The target is human Stonin-2 (STON2).

Target sequence: EEEITVDVRDEFSGIVSKGDNQILQHHVLTRIHILSFLSGLAECRLGLNDILVKGNEIVLRQDIMPTTTTKWIKLHECRFHGCVDEDVFHNSRVILFNPLDACRFELMRFRTVFAEKTLPFTLRTATSVNGAEVEVQSWLRMSTGFSANRDPLTQVPCENVMIRYPVPSEWVKNFRRESVLGEKSLKAKVNRGASFGSTSVSGSEPVMRVTLGTAKYEHAFNSIVWRINRLPDKNSASGHPHCFFCHLELGSDREVPSRFANHVNVEFSMPTTSASKASVRSISVEDKTDVRKWVNYSAHYSYQVALGSIW

Starting minibinder: KTKTVKLKVEGMDGPSKEAFRDALKILEALSKLPGVETVRVFIEDGTVYVIYDPSKTSPEEIIKAIEEAGFKAELVSVEEK

All structures and binding effects are computed predictions that await experimental testing.

The first candidate changes binder Leu24 to Phe in helix 1 and Thr38 to Ser in strand 2. The original residues rest against target Ile58 and Gly55, respectively. Predicted binding shows a loss relative to the running best, here the starting design. The complex cannot be modelled reliably, so contacts offer no explanation.

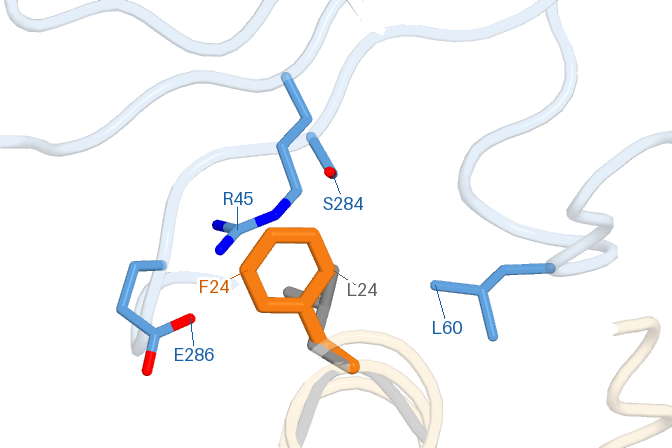
Leu24 to Phe, with the old binder overlaid on the new pose, the old side chain gray, the new one orange, and target Arg45, Leu60, Ser284 and Glu286 blue. Here and below, any dashes link polar atoms that lie close in one sampled model; the text goes by what most predictions agree on, which may be fewer bonds.

The next candidate changes Ser31 to Gln in helix 1 and Glu37 to Lys in strand 2. Ser31 has no stable target contact, and Glu37 grazes target Asn56. The variant is predicted to perform better than the running best and replaces it. Both new residues only brush target Asn56, with Gln31 also near Asn91. Elsewhere, binder Pro15 and Phe20 gain packing against target Asp287 and Leu96, and binder Arg21 forms a salt bridge with target Glu43, suggesting an indirect benefit.

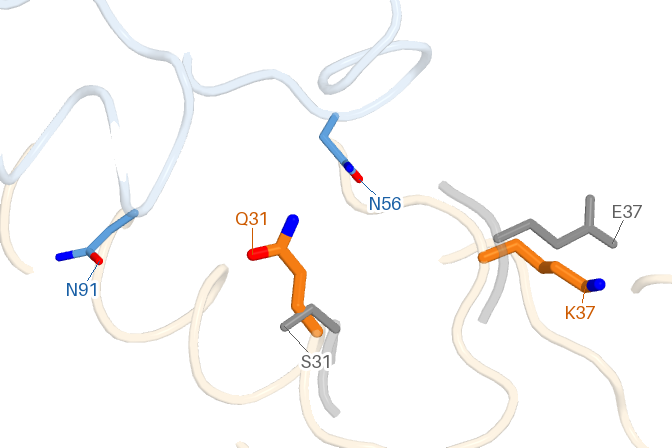
Ser31 to Gln and Glu37 to Lys, with target Asn56 and Asn91.

Loop residue Pro15, which touches target Leu60 and Asp287, changes to Tyr. Helix residue Phe20, which touches target Arg45, Ile58, Val94 and Leu96, changes to Trp. The modelled hold on the target is looser. Tyr15 reaches target Thr289 but loses Asp287, including a backbone hydrogen bond, while Trp20 trades target Val94 and Leu96 for Ser284. The Arg21 salt bridge also disappears. The larger rings may together displace the binder.

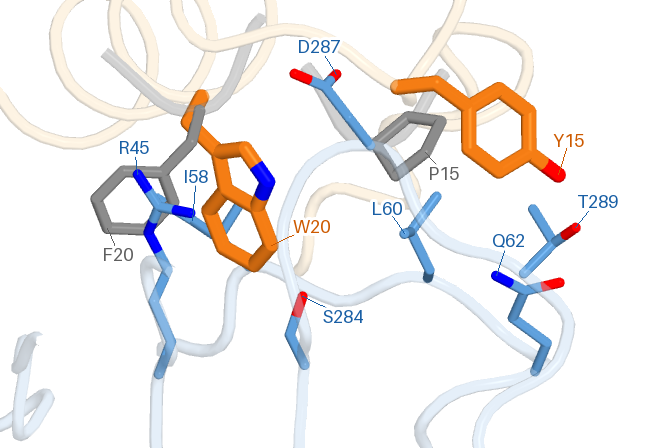
Pro15 to Tyr and Phe20 to Trp, with target Arg45, Ile58, Leu60, Ser284, Asp287 and Thr289.

Leu27 to Met in helix 1 is paired with Thr38 to Ser. Leu27 lies against target Asn56 and Ile58, and Thr38 against target Gly55. After these mutations, predicted affinity is lower. Met27 exchanges target Ile58 for Glu57, and Ser38 hydrogen-bonds to the Gly55 backbone. Binder Pro15 loses target Leu60 and Asp287, so a shifted pose may outweigh the new bond.

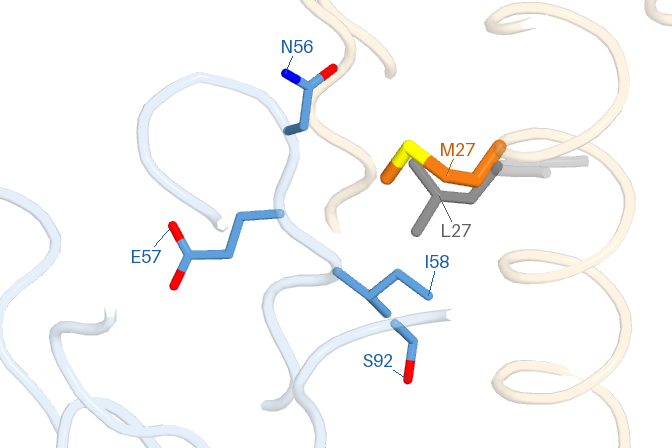
Leu27 to Met, with target Asn56, Glu57, Ile58 and Ser92.

The binder is altered by Phe20 to Trp, Leu24 to Met and Thr38 to Ser. The two helix residues cover target Arg45, Ile58, Val88, Val94 and Leu96, while Thr38 meets target Gly55. The expected grip stays about as it was, and the running best stands. Trp20 keeps only Arg45 and Ile58, and Met24 swaps Val88 for target Ser92. A new backbone hydrogen bond from binder Val39 to Gly55 may offset lost contacts with target Glu286 and Asp287.

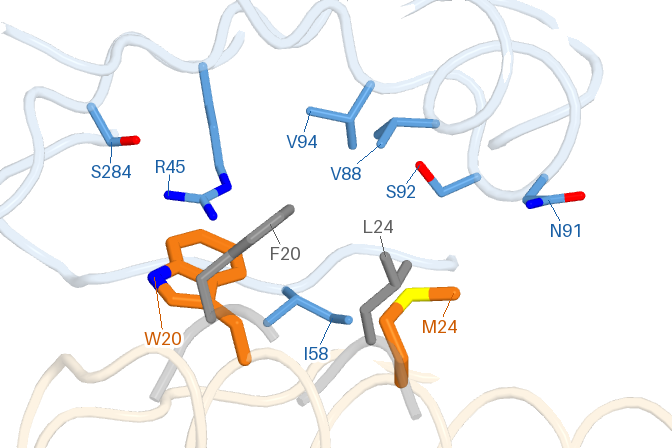
Phe20 to Trp and Leu24 to Met, with target Arg45, Ile58, Val88, Ser92 and Val94.

Another candidate combines Lys17 to Arg in helix 1, Leu27 to Met and Lys37 to Arg. Lys17 contacts target Glu286, Leu27 contacts target Asn56 and Ile58, and Lys37 skims Asn56. Computed binding shows parity with the running best, which is kept. Arg17 forms salt bridges with target Glu43 and Glu286, and Met27 adds target Glu57. Competition from water may limit the value of these charge pairs.

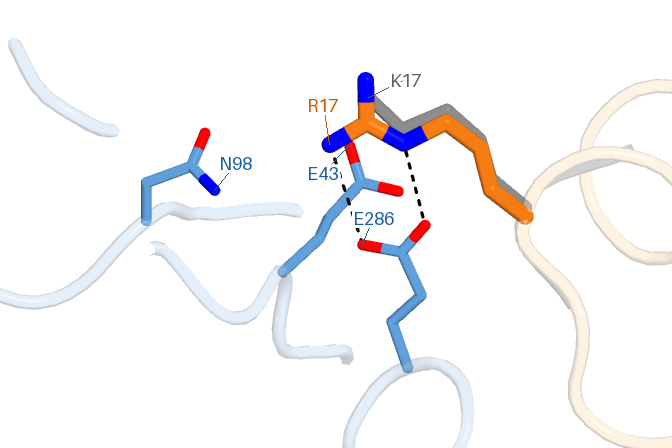
Lys17 to Arg, with target Glu43, Asn98 and Glu286.

Phe20 to Trp and Leu24 to Met return alongside the loop mutation Ile43 to Tyr. Phe20 and Leu24 cover the patch around target Ile58, while Ile43 touches target Leu60 and shares a backbone hydrogen bond with target Val59. The variant is predicted to perform slightly better and becomes the running best. Tyr43 keeps both interactions and adds packing against Ile58 and Val59, whereas Trp20 and Met24 retain only Ile58. The broad tyrosine ring may compensate, although its effect is not isolated.

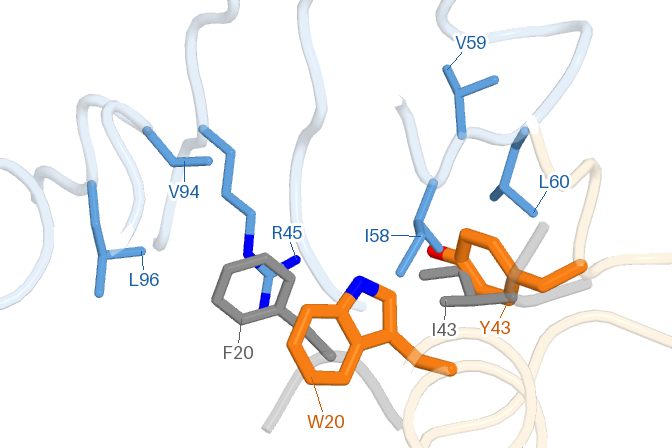
Ile43 to Tyr and Phe20 to Trp, with target Arg45, Ile58, Val59 and Leu60.

The next mutations are Ser16 to Thr in a loop, Lys17 to Arg and Thr38 to Ser. Of these residues, only Thr38 now has a persistent partner, target Gly55. The modelled hold is neither tighter nor looser, and none is retained. Arg17 pairs with target Glu43 and bonds to Glu286, and Ser38 bonds to Gly55. These polar contacts may merely replace bonds to water.

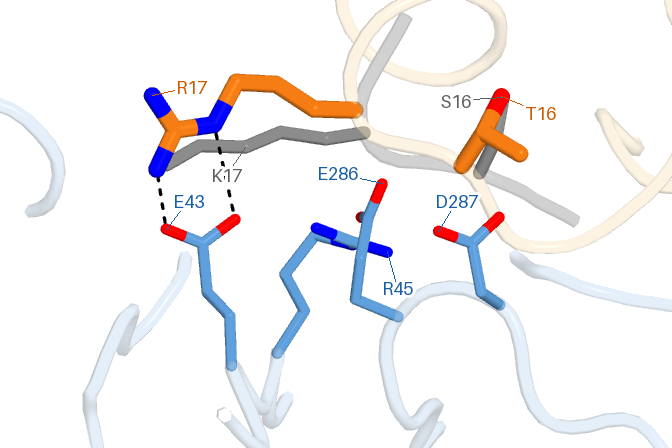
Lys17 to Arg and Ser16 to Thr in overlay, with target Glu43, Arg45, Glu286 and Asp287.

Lys17 to Arg and Thr38 to Ser are then joined by Lys25 to Glu in helix 1. Neither lysine consistently reaches the target, and Thr38 touches target Gly55. Afterwards, predicted affinity is about the same, leaving the running best in place. Glu25 makes no lasting contact, and Ser38 again bonds to Gly55. Arg17 pairs with target Glu43 but approaches target Arg45, so repulsion may cancel attraction.

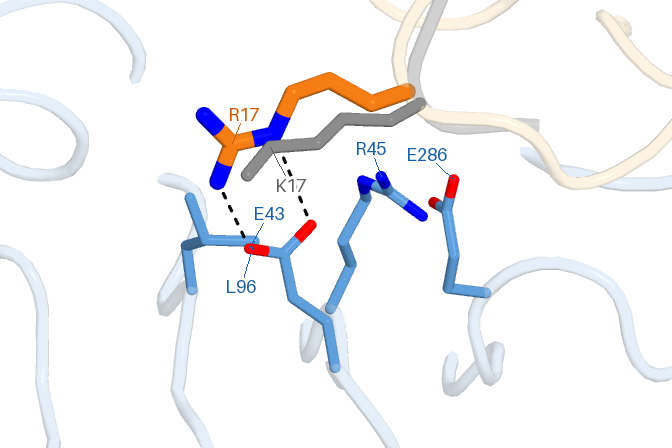
Lys17 to Arg in overlay, with target Glu43, Arg45, Leu96 and Glu286.

The current binder is altered by Leu27 to Met and Thr38 to Ser, at residues that together touch target Gly55, Asn56 and Ile58. Its computed grip is essentially unchanged, and the pair is dropped. Ser38 bonds to Gly55, and Met27 adds target Glu57 while keeping Ile58, which may be why the pair is tolerated this time.

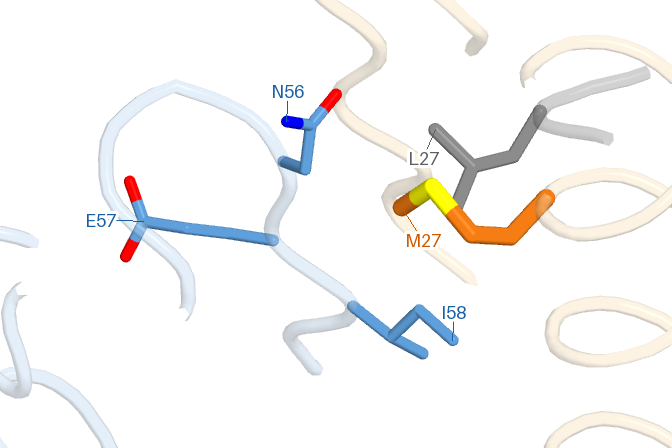
Leu27 to Met, with target Asn56, Glu57 and Ile58.

Ser16 to Thr is examined alone, at a position lacking a stable partner. Predicted binding is level with the running best, which stays. Thr16 only brushes target Glu286 and Asp287, so its extra methyl group probably buries little surface.

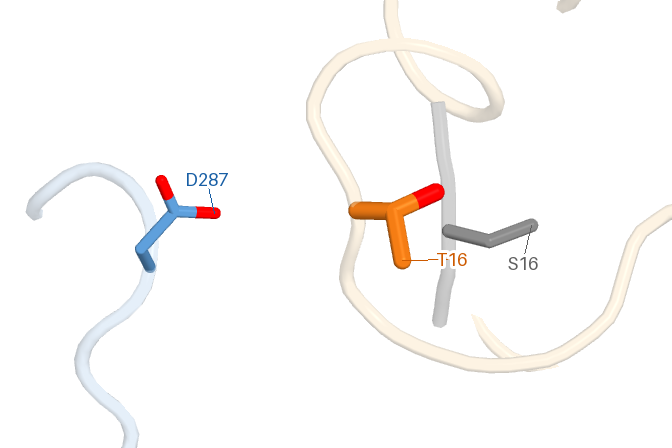
Ser16 to Thr, with target Asp287.

Leu27 to Met is combined with Val41 to Ile in strand 2. Leu27 touches target Asn56 and Ile58, while Val41 makes only backbone hydrogen bonds, to target Glu57 and Val59. The variant is predicted to outperform the running best and is carried forward. Ile41 keeps those bonds and reaches Ile58, Met27 adds Glu57, and binder Tyr43 gains a hydrogen bond to target Arg45. Together, the mutations may fit the binder more closely to the target strand.

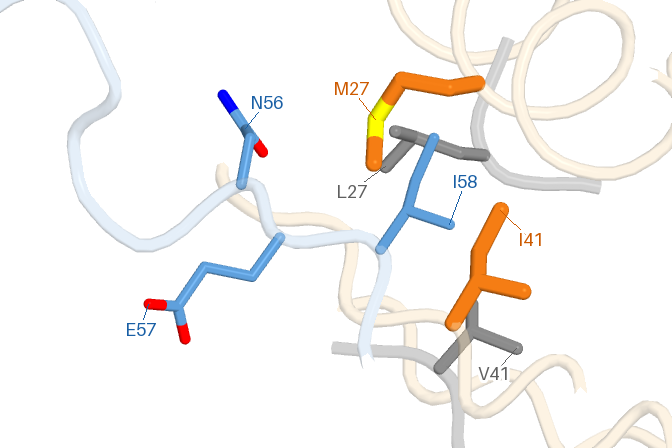
Val41 to Ile and Leu27 to Met, with target Asn56, Glu57 and Ile58.

Lys17, now against target Glu286, changes to His, as does Ile41, which lies against target Ile58. The expected hold is neither tighter nor looser, so the running best remains. His41 preserves the backbone bonds but loses Ile58, while His17 hydrogen-bonds to Glu286. The effects may cancel, or both may be small.

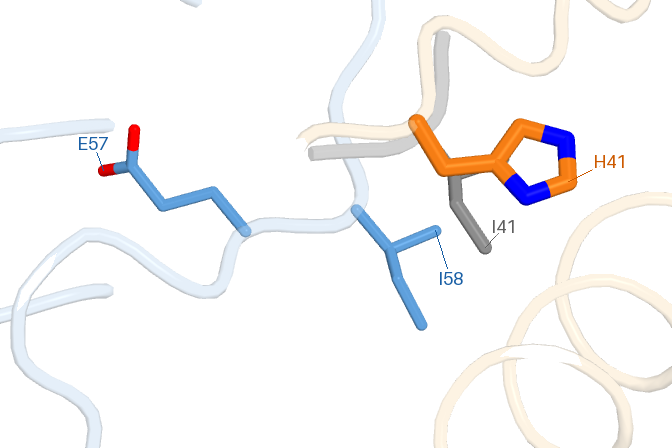
Ile41 to His, with target Glu57 and Ile58.

Met24 to Val shortens a helix side chain resting on target Ile58. After this mutation, modelled affinity is about the same, and Met24 is kept. Val24 still reaches Ile58 and binder Trp20 gains target Val94, suggesting that a smaller aliphatic residue suffices.

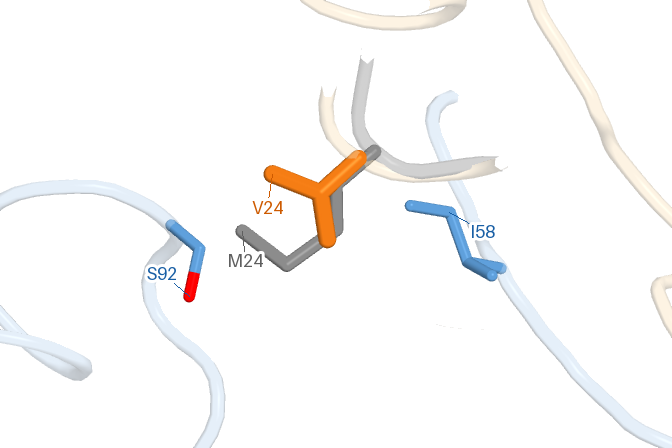
Met24 to Val, with target Ile58 and Ser92.

The best design overall carries Trp20, Met24, Met27, Gln31, Lys37, Ile41 and Tyr43. It is predicted to bind far better than the start, with moderate confidence in its interface.

Final sequence: KTKTVKLKVEGMDGPSKEAWRDAMKIMEALQKLPGVKTVRIFYEDGTVYVIYDPSKTSPEEIIKAIEEAGFKAELVSVEEK

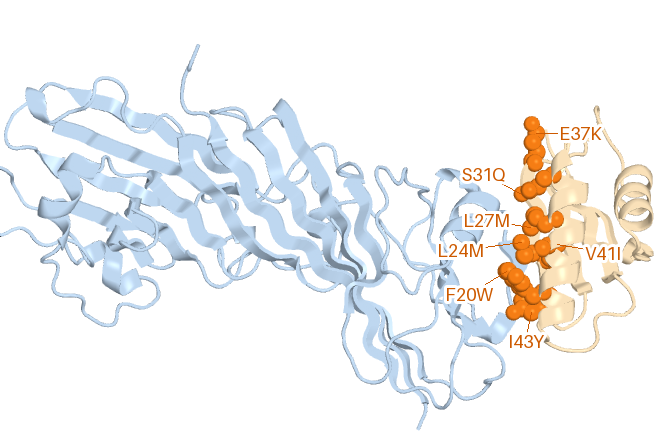
The final complex, with the target pale blue, the binder pale orange and the mutated side chains as orange spheres.

The predictions favor a binder whose backbone at positions 39, 41 and 43 pairs with the target strand from Glu57 to Val59. Hydrophobic side chains surround target Ile58: Ala23, an aliphatic residue at 24, Met27 together with Ile41, and aromatic Tyr43. Binder Pro15 covers target Leu60, Trp20 meets target Arg45, and Phe42 lies across target Val59, Arg61 and Ile64. Binder Arg40 pairs with target Glu57, and binder Glu44 and Asp45 with target Arg61, although these charges are never varied. Gln31 and Lys37 are favored as a pair despite little direct contact, whereas candidates adding polar bonds at 17 or 38 show no net gain. The predictions disfavor candidates with large aromatic rings at 15 or 24, though neither mutation is tested alone.